# Side-chain swaps in an antibody Fv against a DUF4143 domain-containing protein

The surface this Fv covers is a highly charged patch of helices, strands and loops, where arginines and glutamates lie among a few hydrophobic side chains. It belongs to a DUF4143 domain-containing protein from Lachnospiraceae.

Target sequence: MSLLLVDKPSALLENAVAVYLKRRFGEEVYYFKSTQTGIDIDFFIPGEECAIQVAYSLETEEDRETKSLVSFAEKTKGIRRLIIVTNEGERTITKDGLTIEVIPAYKFILGAAF

Starting Fv: VH: QVQLKESGPGLVAPSQSLSITCTVSGFPVRLSRVNWVRQPPGKGLEWLGMIKNGGETFYNSALKSRLSISKDNSKSQVFLKMNSLHTDDTARYYCARLIGYALNYWGQGTTLTVSS VL: DIQMTQSPASLSASVGETVTITCRASGNIDVYLAWYQQKQGKSPQLLVYYASNLEDGVPSRFSGSGSGTQYSLKINSLQPEDFGSYYCQHANPLSLTFGGGTKLEIK

A model of the two together, with the target as the first chain:
């Protein structure tokens, strides 16, 4: 299955995060896609008031990922926490007065966020 | 709609043990991180410990030898136990829910008096 | 363990004044800092999280700022309902620590 391994590192990372979140939160993990607004959020966890994006690298995607999270937080009541899970890197980003945590996947899957 | 409510003995003699129950409604305890905080009369807030959704516990290092936190997911209850009480343990005791790194939801607290 | 030093311990001010309360951490805490208001006889209430994010329903006259080890809560144009005690708080995945508190009294 070499074609699958070469072409989709972001999909593999998102799947690892999905497995962790489903194990931790069960049925209370949601996906959000809106063709009306164009907002795509990989995971939403109401019980932690948290929206999560998975991006293998933020080198070229930071503006899109951060805009999606901020837009979701502005339109959705009860969002206090915004996370981007990446392959590497750990920092915080401030955008439009909101804080976004960037957490490497290996720490996230070990429970660093929850 | 999210509510936490503490209940405890009110008055306890020195050297005895404290047991306080936090009853939680409006969210699943199984999926939540719950903390205990106390406040002596006229003084500041002191964190005692927390229990995470998976049951892991963490404690204030100064009090760890006397504290135990546990929960019953099916009853939506979190328990604080404190041994070897002394009069300095007189305080209002709160349970509070942690979201991110902040305590968003607090109970009204219950007062413990340690006196002979 | 991170220790939080909050100042001043007490503060007197008049309605309409602007006040600033500060909190210093013994090590870098990034933005993992919260501010709480506690009115007498009541439970603490969250005002600010992530150092600068206002909790829903908190008036915009409250603002938080800071980075690294130094943080501040600013209250513009004090109102009668703002008098009470204020606490900063830091947390990491293993622990949580409060500052010593600031009692804000009417002058």

All structures here are computed, and every binding outcome is inferred from them rather than measured. Numbering runs sequentially along each chain and follows no antibody scheme. Binder residues are marked VH or VL, and those without a chain label are the target's.

## Round 1: VH R33->E

With VH R33->E in CDR-H1, the Fv is predicted to bind more weakly than the starting design. The arginine forms a salt bridge with E48 and rests against F114, although it also sits near the positive R81. Glutamate holds no lasting contact. VH R97 picks up a bridge to E48, but that apparently cannot make up the loss.

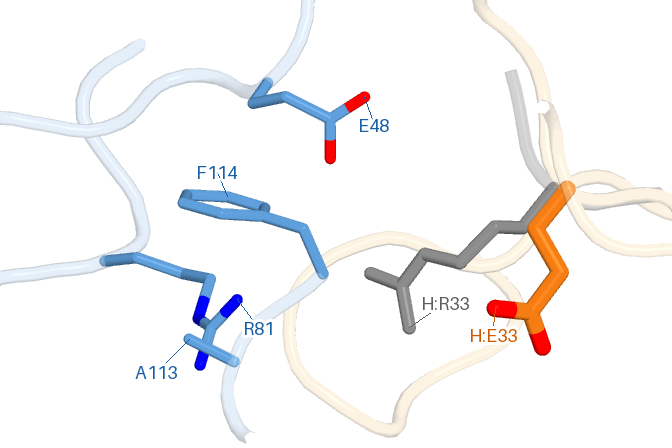
VH R33->E near E48, R81 and F114, with the old side chain gray, the new one orange and target residues blue. Only one of the repeated predictions is pictured each time, with dashes for its possible hydrogen bonds; the description keeps to bonds found in a majority of the models.

## Round 2: VH R97->F and VL V31->N

Predicted affinity falls sharply when VH R97->F in CDR-H3 is paired with VL V31->N in CDR-L1. Beforehand, the arginine hydrogen-bonds to the G47 backbone and the valine only grazes T92. The variant cannot be placed reliably on the target. Phenylalanine's side chain cannot donate that hydrogen bond, a plausible cause, though neither swap is tested alone.

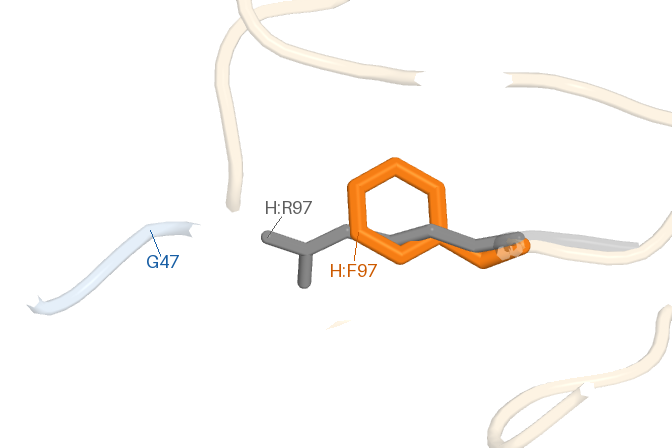
VH R97->F beside G47, with the variant superimposed on the earlier design's pose.

## Round 3: VH R33->V

VH R33->V is predicted to impair binding. The short valine keeps neither the E48 salt bridge nor the F114 contact. Since a neutral residue falls short just as an acidic one does, the likely problem is the loss of arginine's interactions, beyond any repulsion from E48.

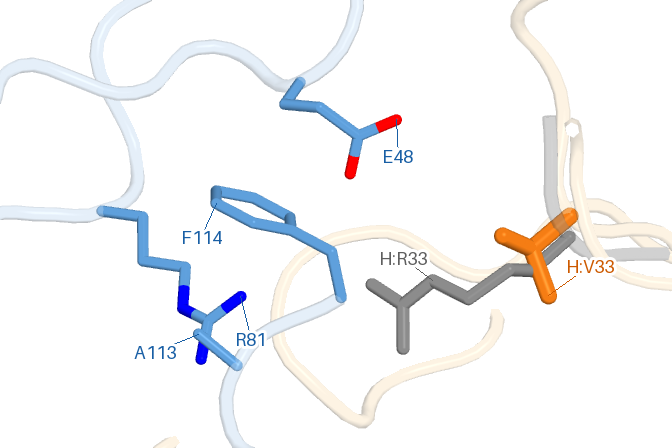
VH R33->V with target residues E48, R81, A113 and F114.

## Round 4: VL V31->N and VL Y32->D

The CDR-L1 pair VL V31->N and VL Y32->D is predicted to bind far more weakly. The tyrosine lies against E101 and hydrogen-bonds to it, while the valine brushes T92. The new pose is too uncertain to read, but an aspartate near E101 could well be repelled. The asparagine, also present in round 2, may share the blame.

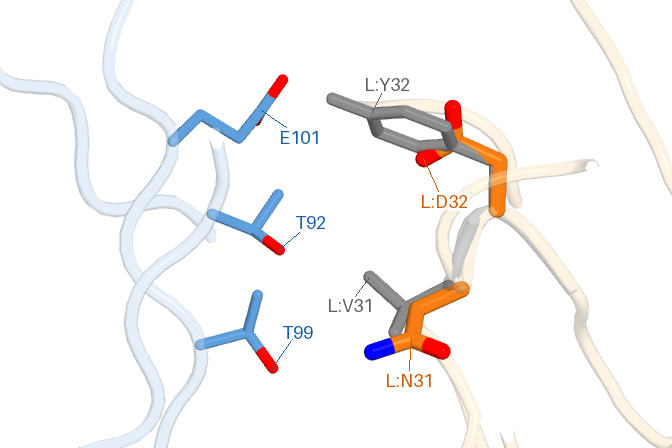
VL V31->N and VL Y32->D near T92, T99 and E101, overlaid on the earlier pose.

## Round 5: VH R33->S and VH R97->P

Combining VH R33->S with VH R97->P lowers predicted affinity. Neither new residue keeps a steady hold, so the arginines' links to E48, F114 and the G47 backbone disappear. VH S32 now hydrogen-bonds to that backbone and VH Y101 to R81, but these neutral bonds seem an incomplete replacement.

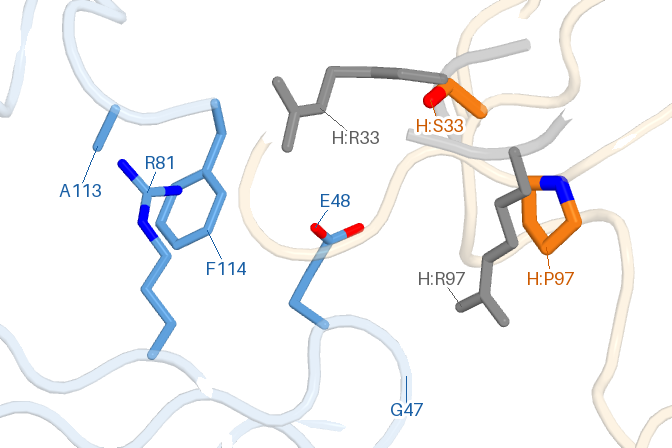
VH R33->S and VH R97->P with G47, E48, R81 and F114.

## Round 6: VH G100->F and VL E55->G

Together, VH G100->F in CDR-H3 and VL E55->G in CDR-L2 are predicted to impair binding severely. In the running best, the glycine lightly touches E48 and R81, and the glutamate forms a salt bridge with R80. No trustworthy pose emerges for the variant. A bulky ring may not fit where glycine sits, the missing acid may be costly, or both.

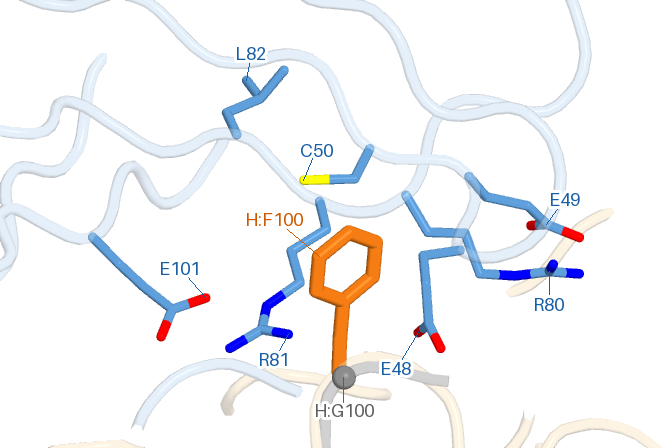
VH G100->F among E48, E49, R80, R81 and E101, overlaid on the earlier pose.

## Round 7: VH R97->E and VH N104->D

Predicted affinity falls steeply with VH R97->E and VH N104->D, both in CDR-H3. The original residues bond to the G47 backbone and lean on R80, respectively, while the variant has no dependable placement. My inference is that two added acids suit a loop facing E48 and E49 poorly, especially when one displaces a hydrogen-bond donor.

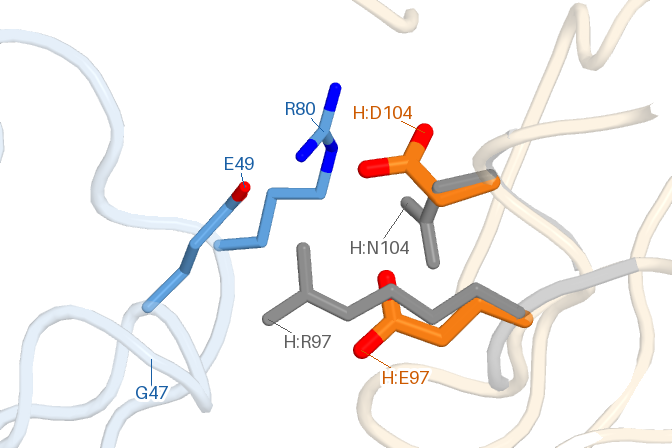
VH R97->E and VH N104->D near G47, E49 and R80, superimposed on the earlier pose.

## Round 8: VH R33->K and VL Y49->T

VH R33->K with the framework swap VL Y49->T leaves predicted affinity about the same. Lysine keeps the E48 salt bridge without the F114 contact, and threonine gives up the tyrosine's packing against R80. Elsewhere, VH R30 bridges to E28 and VH I99 meets R80, while hydrogen bonds from VH N53 to R24 and VL Y50 to R81 drop out. Set beside glutamate, valine and serine, lysine suggests that positive charge is what matters at VH 33.

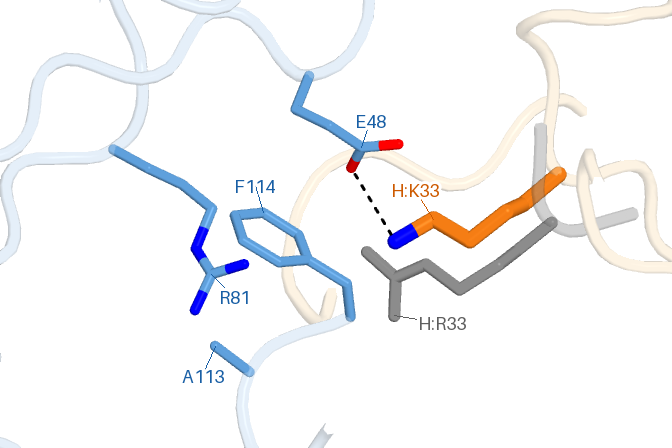
VH R33->K alongside E48, R81, A113 and F114.

## Round 9: VL V31->I and VL Y32->M

The Fv carrying VL V31->I and VL Y32->M is predicted to bind about as tightly as the running best. Isoleucine reaches T92 and T99, and methionine lies against E101 without tyrosine's hydrogen bond. VH E56 gains a salt bridge to R24 and VH Y101 bonds to R81 and E101, while VH Y105 loses its bond to E49. The added contacts bring no clear benefit.

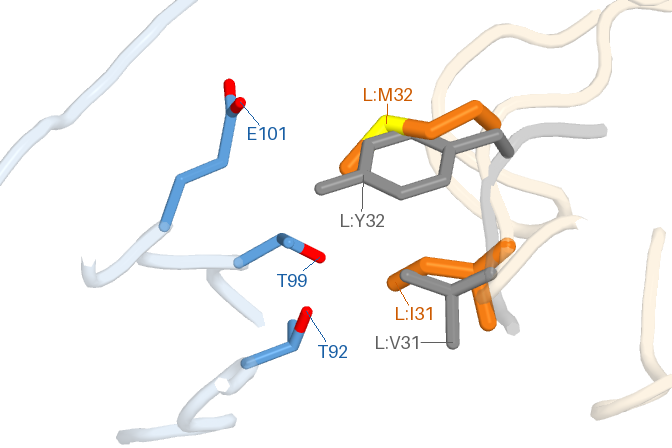
VL V31->I and VL Y32->M with T92, T99 and E101.

## Round 10: VL V31->T and VL Y32->K

Predicted binding is essentially unchanged by VL V31->T and VL Y32->K. Lysine looks like a natural partner for E101, yet only skims it, and threonine makes no steady contact. New hydrogen bonds from VH Y101 to E101 and VL D30 to T92 may offset the lost tyrosine. The starting design remains the running best.

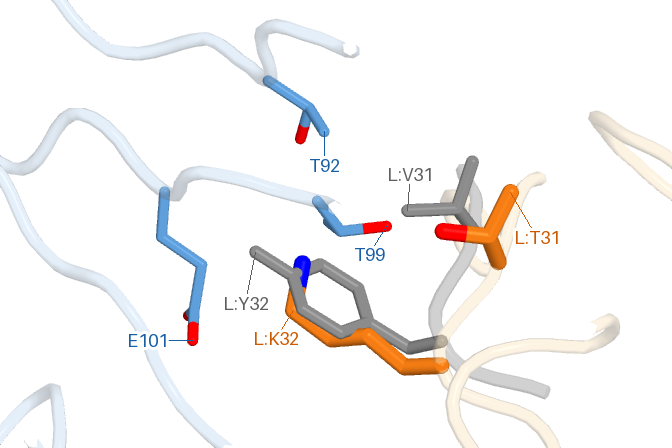
VL V31->T and VL Y32->K near T92, T99 and E101.

## Round 11: VH G54->I

With VH G54->I in CDR-H2, the Fv is predicted to bind far more tightly, and it becomes the running best. Glycine has no steady contact, whereas isoleucine just reaches the helical residues R23 and R24. VH E56 gains a salt bridge to R24, although VH N53 loses a hydrogen bond there, VH N104 leaves R80 and VH Y105 loses its bond to E49.

These contacts hardly explain so large a gain. Possibly the branched side chain stiffens the loop in a shape that suits the helix.

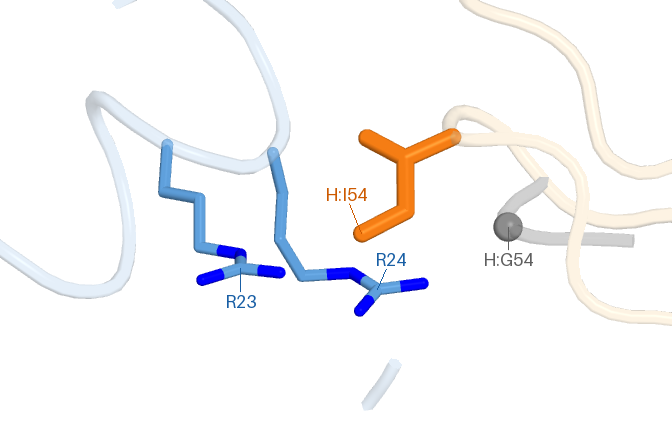
VH G54->I beside target residues R23 and R24.

## Round 12: VH Y101->H and VL Y49->F

Predicted affinity rises with VH Y101->H in CDR-H3 and VL Y49->F in the framework, and both are carried forward. Histidine gives up tyrosine's bond to the A112 backbone, but hydrogen-bonds to R81 and fits against both R81 and E101. A compact ring able to donate and accept hydrogen bonds plausibly suits this oppositely charged pair. Phenylalanine preserves the packing against R80.

VH I54 also settles onto R23, while VH I99 loses its E49 contact and VL Y50 its bond to R81. The credit cannot be divided between the swaps.

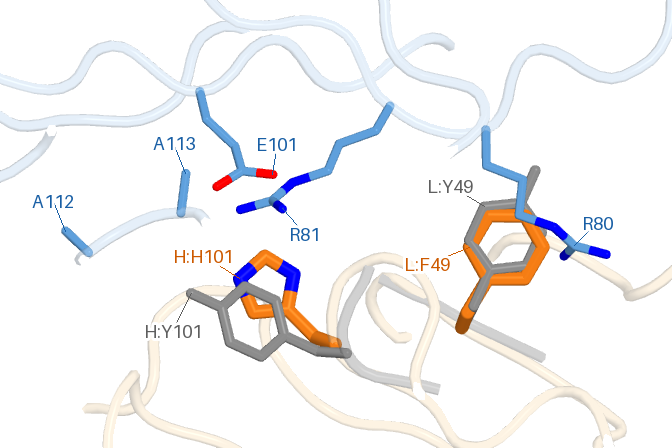
VH Y101->H and VL Y49->F with R80, R81, E101 and A112.

## Round 13: VH N53->T and VL N53->R

VH N53->T in CDR-H2 and VL N53->R in CDR-L2 are predicted to improve binding, so both join the running best. Threonine trades a hydrogen bond to the R24 backbone for light contact with R24 and F25. On VL, the long arginine bonds to the I79 backbone, where asparagine makes no steady contact. VH K52 also gains a bond to the G111 backbone, and VH I54 now presses against R24. The gain could reflect arginine's reach, a better-seated CDR-H2, or both.

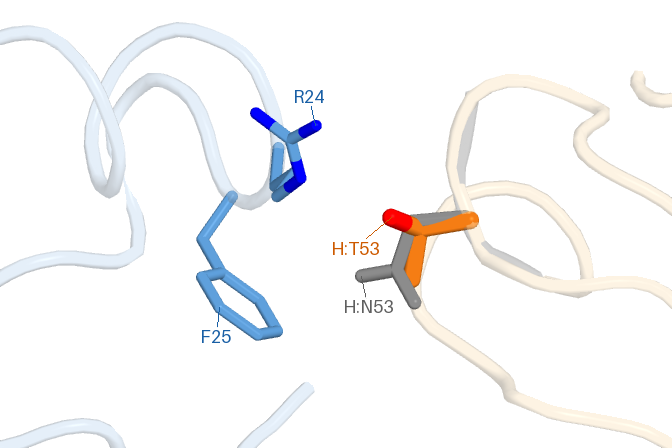
VH N53->T next to R24 and F25.

## Round 14: VL Y32->V

VL Y32->V makes little difference to predicted affinity and is not kept. Valine loses the hydrogen bond and packing with E101, and the links from VL D30 to T92 and VL P93 to A112 also go. VL Y50 now rests on R81 and VL R53 on L98, perhaps compensating. The tyrosine appears dispensable in this design.

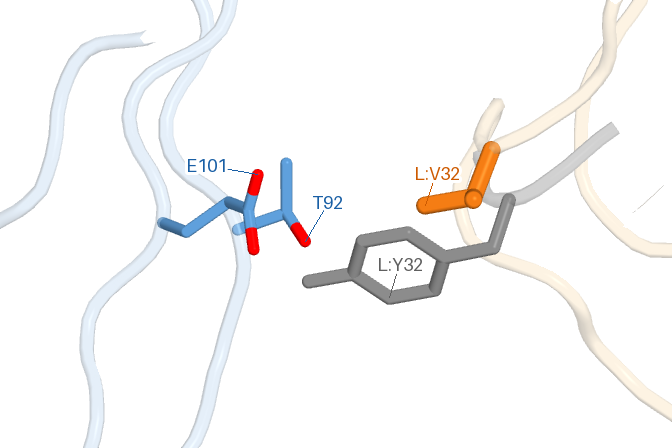
VL Y32->V with T92 and E101.

## Round 15: VH L98->I

Predicted affinity holds level after VH L98->I in CDR-H3, so the running best keeps its leucine. Both isomers only graze E48, consistent with a minor role at the interface. VL Y32 gains contact with T92, while the bonds from VH K52 to the G111 backbone and from the VH G100 backbone to E48 vanish without evident cost.

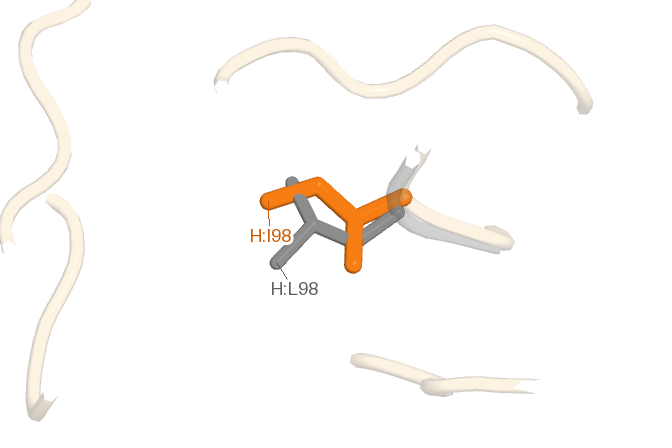
VH L98->I, with no target residue near enough to be drawn.

## The final design and what this target wants

The best design overall comes from round 13. It carries VH N53->T, VH G54->I, VH Y101->H, VL Y49->F and VL N53->R. It is predicted to bind far more tightly than the start, with a confidently modelled interface.

Final Fv: VH: QVQLKESGPGLVAPSQSLSITCTVSGFPVRLSRVNWVRQPPGKGLEWLGMIKTIGETFYNSALKSRLSISKDNSKSQVFLKMNSLHTDDTARYYCARLIGHALNYWGQGTTLTVSS VL: DIQMTQSPASLSASVGETVTITCRASGNIDVYLAWYQQKQGKSPQLLVFYASRLEDGVPSRFSGSGSGTQYSLKINSLQPEDFGSYYCQHANPLSLTFGGGTKLEIK

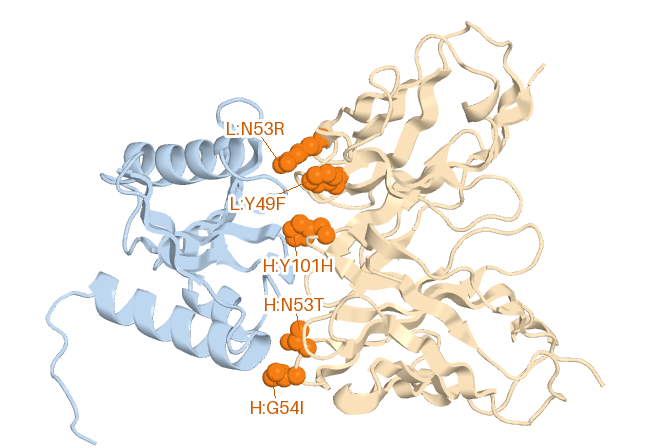
The whole final complex, with the target pale blue, the binder pale orange and side chains that differ from the start as orange spheres.

The predictions favor a long, positive side chain at VH 33 to pair with E48, and isoleucine over glycine at VH 54 beside R23 and R24, where VH E56 adds a salt bridge. As pairs, they also favor histidine at VH 101, against R81 and E101, with phenylalanine at VL 49, against R80, and threonine at VH 53 with arginine at VL 53, which reaches the I79 backbone.

On the less direct evidence of double swaps, they favor keeping VH R97 for the G47 backbone, a tiny residue at VH 100 and the acidic VL E55 for R80. VL 32 is more forgiving, accepting methionine, lysine or valine in the settings tried, and VH 98 takes either leucine or isoleucine.

They argue against removing the positive charge at VH 33 and against adding acids near E48, E49 or E101. Asparagine at VL 31 also deserves caution, since it appears only in pairs predicted to bind far more weakly.